User: The target is a CheY-like chemotaxis protein from Flavobacteriaceae.

Target sequence: MKEGTNIMLIDDNKIDLFVNQRVIEKFDALANTLAFSNAPNALKYLEDFDSTSQYHRENFPHIIFLDINMPEMNGFQFLNKIKKLEVIHNIRPQIYLLSSSSLGEDKRKANEEELCTDYLSKPLTLEKITHLLAKPEPNFEILKSLKQQS

Starting minibinder: MSSRDMVKDPEGRAMIIRAASLVEDEEQLETLKGNIKLFGSFIAYHKSIRDKVPEGEKEKNELEIEVDEATYSILKDALAQYKKNNA

Predicted complex (target, then binder):
Amino acid sequence: MKEGTNIMLIDDNKIDLFVNQRVIEKFDALANTLAFSNAPNALKYLEDFDSTSQYHRENFPHIIFLDINMPEMNGFQFLNKIKKLEVIHNIRPQIYLLSSSSLGEDKRKANEEELCTDYLSKPLTLEKITHLLAKPEPNFEILKSLKQQS
Amino acid sequence: MSSRDMVKDPEGRAMIIRAASLVEDEEQLETLKGNIKLFGSFIAYHKSIRDKVPEGEKEKNELEIEVDEATYSILKDALAQYKKNNA
């Protein structure tokens, strides 16, 4: 397995970004994490995807961990903007909404989001990551296949 | 930059200290407590496997302990400061 899983982290709280990256790296030393403390910058990164670029195809996130409570653009607003992107439709990354709260309203809203794979509480623990990535998902195999075709 | 490199880099460490100290509400306090518990479990895990890791992995395992203990200390200090400020 020469290439690792590409994982995007979006959270305005820099300690949570660090903690999540630490957990991911303990679970999968080959993971490539790309952290954004600013949701608009993460959005622009996804909007700038160029399907003719080998670099873009090899580095597009398989998994996105997205905090809900962020200034300027919360997690639900972020989802609304990216669902218009052709790349999201074509690649279909797994998108997990994260919250430090167990409020039922955010969980209910997350369950209504077609792009949302699941809703998770913070912090990401090794147990949560193991459970989440133990499920066989076509997206992992599809993305691995696409990297090899390029 | 790896998470290990962030802790060892002076600017990264300063960012972690500052970020950990910004606790303004109950939700952020519970997150801090959860992070402390999490790093405690990392330290315990790595210590528990010291004698079980292959020889080539022993140095890496000790580095993980070093980094996690440093992070744990930063988080504990942040909690202590919060308690002082809100006593």

Advisor: Every structure and binding effect discussed here is a computer prediction, not a measurement.

User: The first mutant has S to N at position 3 and L to V at position 38. Binder S3 touches target F18 and hydrogen-bonds to R22 and E25, while binder L38 rests on target T125. I need something at least as good as the starting design. Does this clear that bar?

Advisor: No, it is predicted to fall short. N3 hydrogen-bonds to target Q21 and the F18 backbone instead, and V38 hardly reaches the target. Either substitution could be responsible. The starting design remains the incumbent, the best so far, on which each mutant is built.

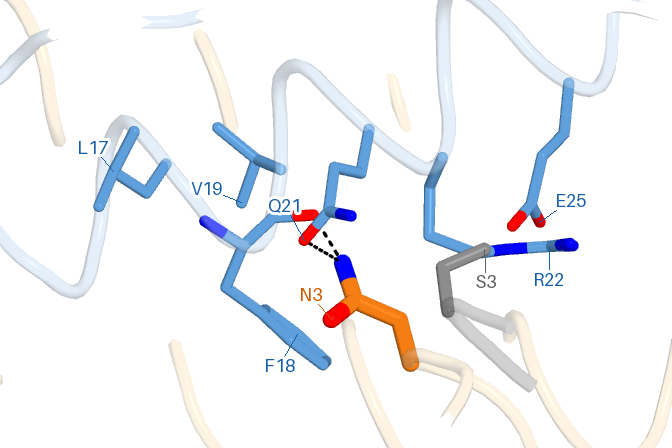
S to N at position 3 near target F18, Q21, R22 and E25, with the old side chain gray, the new one orange and target residues blue. Only one of the repeated predictions is pictured each time, with dashes for its possible hydrogen bonds; some don't hold up in repeat predictions, and the text doesn't count them.

User: Binder N35 lies against target V19. Would N to Q at position 35 leave binding unaffected?

Advisor: No, predicted binding drops. Q35 keeps target V19, reaches P123 and hydrogen-bonds to D16, but hydrogen bonds to target R22 and S101 disappear elsewhere. The longer side chain may gain its contacts by shifting the binder.

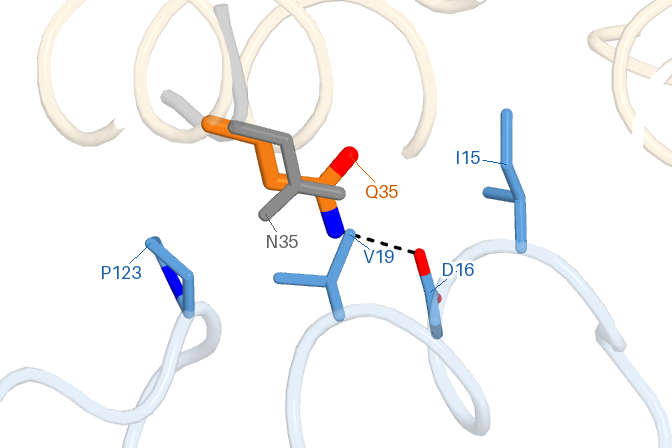
N to Q at position 35 near target D16, V19 and P123, with the old binder overlaid on the new pose.

User: Binder F42, in helix 3, sits against target V23, K26 and L126. Should I prioritize F to V at position 42?

Advisor: No, deprioritize it; modelled binding falls sharply. V42 only grazes target K26, so valine is probably too small to fill the space the ring occupies.

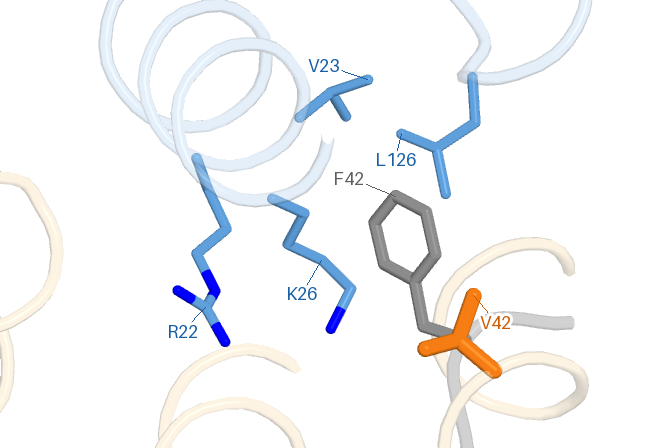
F to V at position 42 near target V23, K26 and L126.

User: Take T to V at position 31 with D to I at position 68. Binder T31 skims target D16 and S100, and binder D68 forms salt bridges with target R22 and K26. Does binding improve over the incumbent?

Advisor: No, computed binding declines steeply, and no reliable pose emerges to show new contacts. Removing an acid that pairs with two basic residues is a plausible cause, though the substitutions are not tested separately.

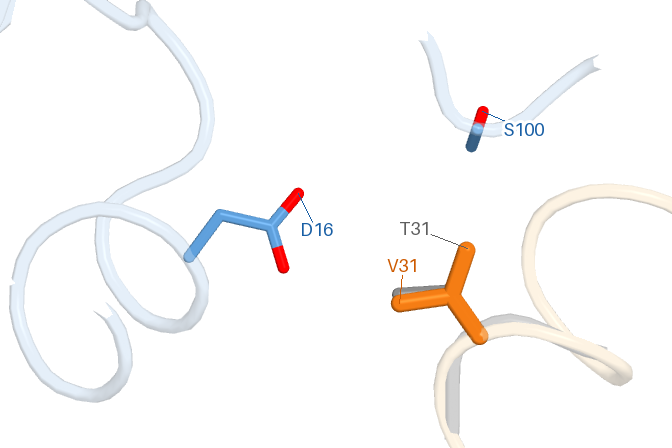
T to V at position 31 near target D16 and S100, with the mutant overlaid on the earlier pose.

User: Binder M15 touches target K14, and binder I16 touches target F18. Does M to D at position 15 with I to F at position 16 hurt binding?

Advisor: Yes, it is predicted to hurt. F16 contacts target I15 and F18, but D15 finds no lasting partner, despite its charge. Aspartate may be too short to reach target K14, or the new ring may fit awkwardly.

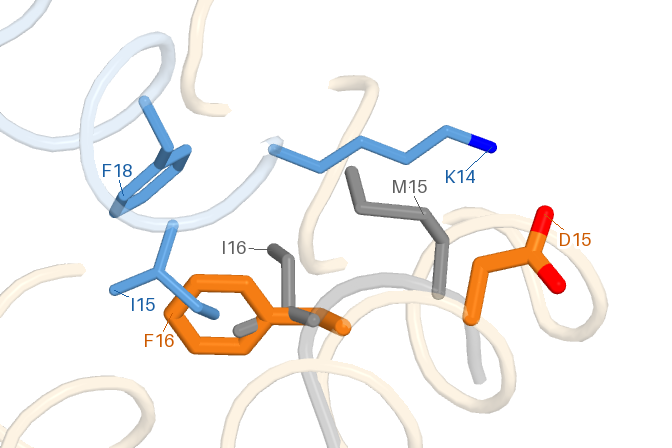
M to D at position 15 and I to F at position 16 near target K14, I15 and F18, with the old binder overlaid on the new pose.

User: Binder S2, in a loop, brushes target Q21 and E25. True or false: S to E at position 2 changes binding very little.

Advisor: False; predicted binding deteriorates. E2 only grazes target E25, and its binder neighbors M1 and S3 lose hydrogen bonds to target Q21 and R22. Repulsion between the glutamates may unsettle this end of the binder.

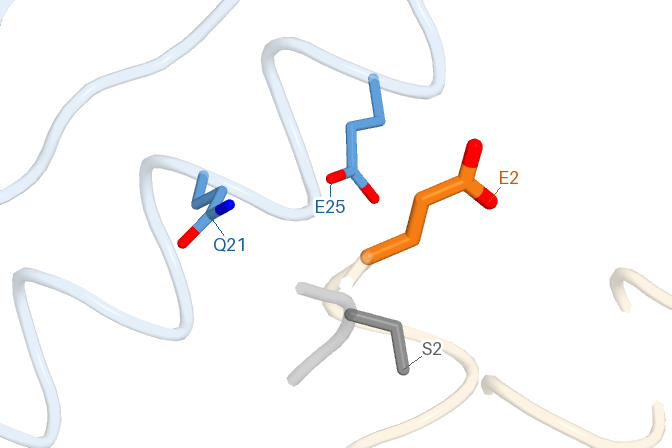
S to E at position 2 near target Q21 and E25.

User: What about M to I at position 15 alone, replacing the methionine against target K14? Is that at least as good as the incumbent?

Advisor: Yes, it roughly matches it in the prediction, though the incumbent stays. The isoleucine makes only faint contact with target K14, suggesting that close packing there is dispensable.

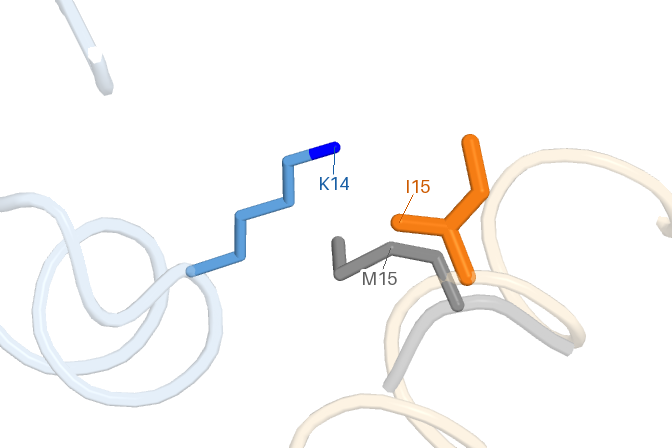
M to I at position 15 near target K14.

User: Is it true that F to W at position 42, replacing the ring against target V23, K26 and L126, leaves binding unaffected?

Advisor: No, binding is expected to drop. W42 keeps target V23 and K26 but trades L126 for R22. With valine also losing, this site appears to suit phenylalanine's size and shape.

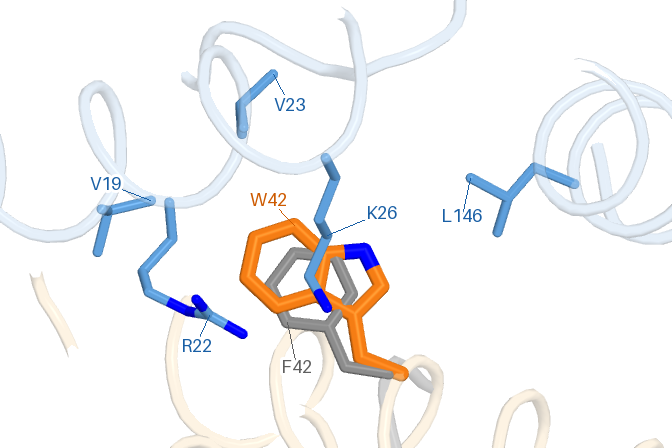
F to W at position 42 near target R22, V23 and K26, with the old binder overlaid on the new pose.

User: Binder T71, in helix 4, touches target F18. Should T to N at position 71 be a priority?

Advisor: No, predicted binding falls a long way. N71 still touches that ring, but binder A19 loses target K14 and I15, while contacts appear at target S145 and L146. Swapping a branched, methyl-bearing side chain for a more polar amide may tilt the binder.

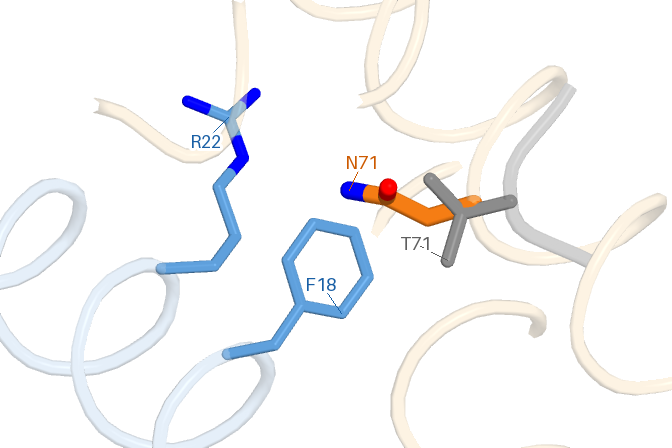
T to N at position 71 near target F18 and R22, with the old binder overlaid on the new pose.

User: Binder L38 rests on target T125. Compared with the incumbent, does L to F at position 38 improve binding?

Advisor: No, modelled binding declines greatly. F38 keeps target T125 and adds V23, so the contacts do not explain the loss. The ring may be too bulky to sit comfortably.

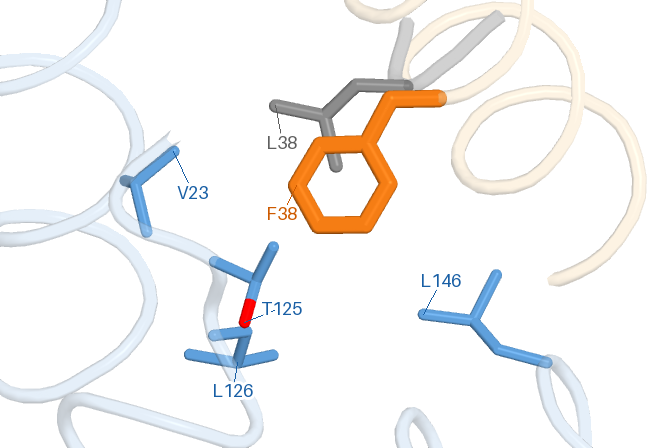
L to F at position 38 near target V23 and T125, with the old binder overlaid on the new pose.

User: Binder I16 meets target F18, while binder K60 scarcely reaches target A29. Does I to Q at position 16 with K to I at position 60 hurt?

Advisor: Yes, it hurts predicted binding badly. Neither new residue holds a contact, and binder S3 and V7 leave target F18 as binder I17 moves onto it. A polar glutamine may disrupt the hydrophobic cluster around that ring, though position 60 could contribute.

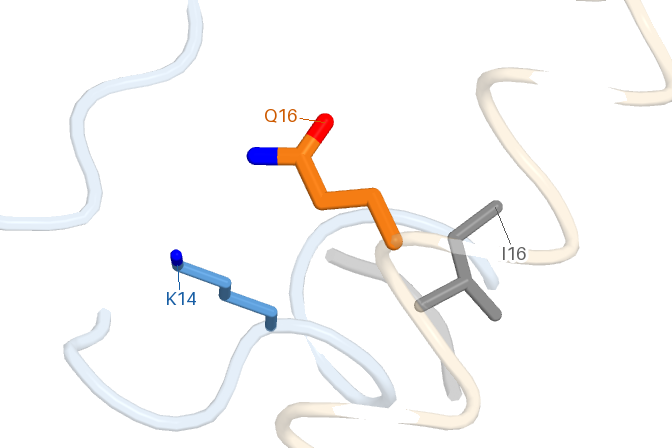
I to Q at position 16 near target K14, with the old binder overlaid on the new pose.

User: Binder V7 touches target F18, and binder D68 pairs with target R22 and K26. True or false: V to I at position 7 with D to L at position 68 changes little.

Advisor: False; computed binding deteriorates severely, and the binder cannot be placed with confidence. Both mutants that make position 68 hydrophobic behave this way, which points to the lost salt bridges, although each carries a second substitution.

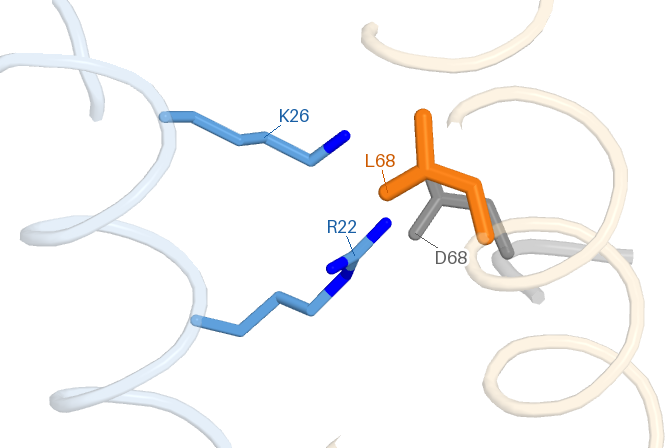
D to L at position 68 near target R22 and K26, with the mutant overlaid on the earlier pose.

User: Consider I to L at position 16, where the isoleucine contacts target F18. Does it clear the bar set by the incumbent?

Advisor: Yes, it is predicted to surpass it and becomes the new incumbent. L16 touches both target I15 and F18, although binder E27 loses its hydrogen bond to target S101. Leucine's shape probably fits this hydrophobic patch better. Phenylalanine reaches the same pair in a losing mutant, but is bulkier and comes with another substitution.

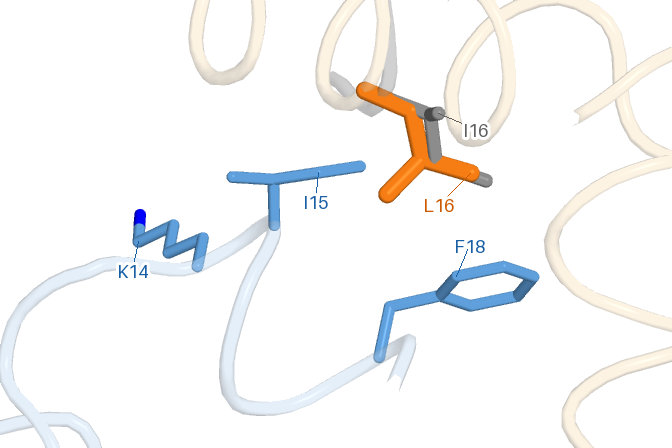
I to L at position 16 near target K14, I15 and F18.

User: With L16 in place, take M to E at position 15 and V to E at position 67. The old residues touch target K14 and R22, respectively. Is binding unaffected?

Advisor: No, predicted binding drops heavily. E15 forms a salt bridge with target K14 and E67 still touches target R22, but binder M1 and S3 lose hydrogen bonds. Another acid beside binder E64 and D68 may disturb the charge network, though neither substitution is isolated.

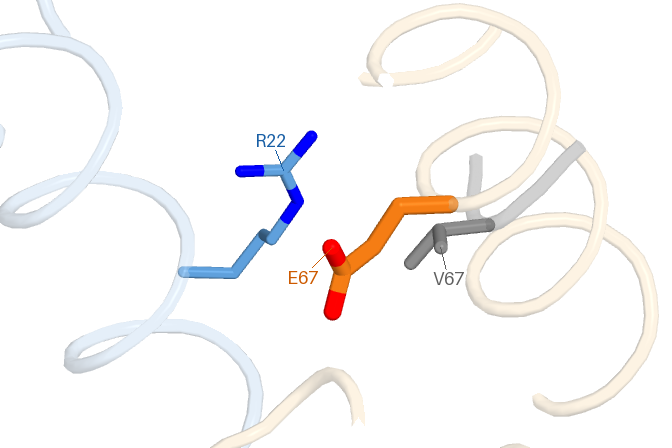
V to E at position 67 near target R22, with the old binder overlaid on the new pose.

User: Binder L38 contacts target T125, and binder K60 now has no stable partner. Should I prioritize L to I at position 38 with K to L at position 60?

Advisor: Yes, prioritize it; modelled binding rises, and both substitutions join L16 in the incumbent. I38 keeps target T125 and adds P123, while L60 makes no lasting target contact. The added packing is a plausible reason, but the gain belongs to the pair.

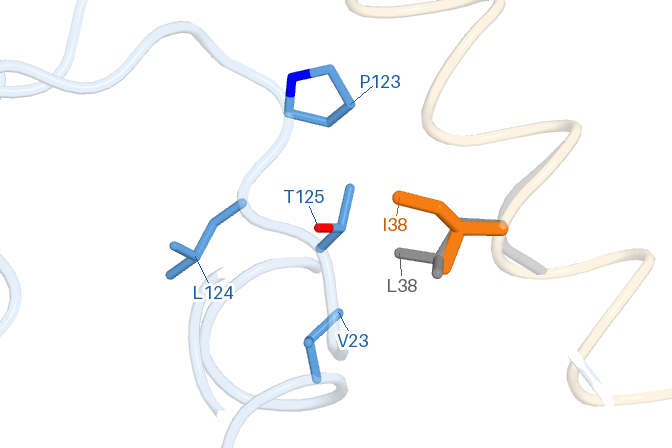
L to I at position 38 near target P123 and T125, with the old binder overlaid on the new pose.

User: Binder G40, in helix 3, has no persistent target contact. Does G to A at position 40 improve on the incumbent?

Advisor: No, predicted binding is on a par, so G40 stays. A40 does not engage the target either. Alanine generally favors helices, but no benefit shows here.

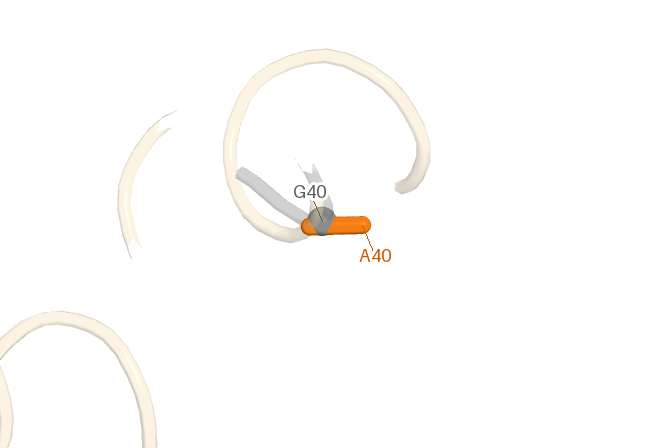
G to A at position 40, with no target residue close enough to draw.

User: Binder L16 touches target I15 and F18, and binder I38 touches target P123 and T125. Does L to I at position 16 with I to E at position 38 hurt?

Advisor: Yes, computed binding suffers greatly. I16 loses target I15, and E38 loses target P123 despite gaining a hydrogen bond to the L126 backbone. Undoing the leucine probably costs something, and partly burying a charge may cost more.

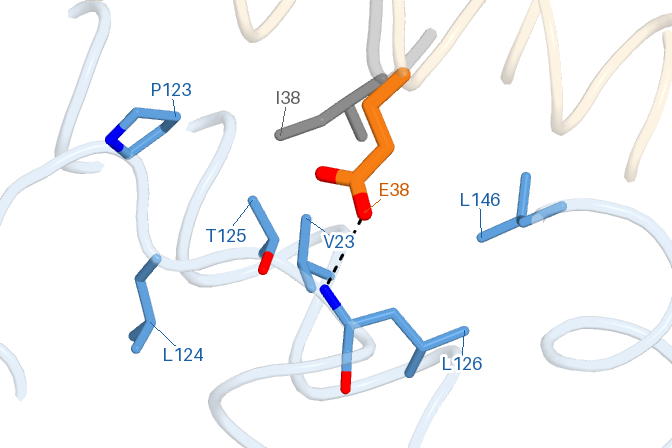
I to E at position 38 near target P123, T125 and L126.

User: Which design is best overall?

Advisor: The one with I to L at position 16, L to I at position 38 and K to L at position 60. It is predicted to bind far better than the start, with a confidently modelled interface.

Final sequence: MSSRDMVKDPEGRAMLIRAASLVEDEEQLETLKGNIKIFGSFIAYHKSIRDKVPEGEKELNELEIEVDEATYSILKDALAQYKKNNA

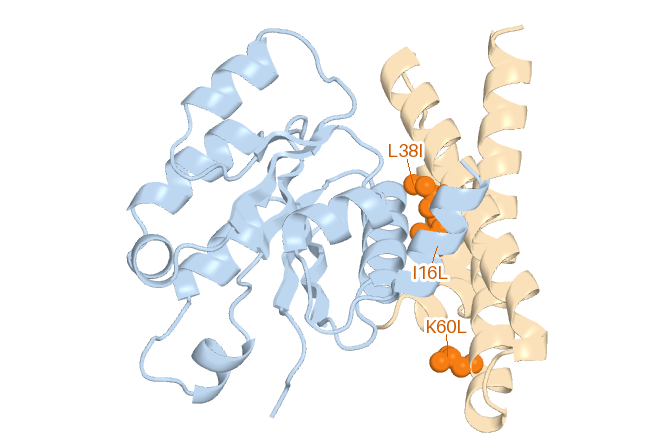
The final complex, with the target pale blue, the binder pale orange and the side chains that differ from the start as orange spheres.

User: What does this target want from a binder?

Advisor: The predictions favor hydrophobic cover over target I15 and F18, supplied by binder M6, V7, L16, A19 and L75, with threonine preferred to asparagine at position 71. In helix 3, they favor phenylalanine at position 42 against target V23 and K26, and probably isoleucine at position 38 against target P123 and T125. They also favor keeping the acidic binder E64 and D68 opposite target R22 and K26, and the small binder S3 hydrogen-bonded to target R22 and E25.

On the binder, they argue against valine or tryptophan at position 42, phenylalanine at 38, glutamine at 35 and glutamate at 2. Paired substitutions also caution against a polar residue at 16, a hydrophobic one at 68, and acids at 38 or 67. Overall, they favor modest reshaping of hydrophobic side chains over new polar contacts that come at the expense of existing ones.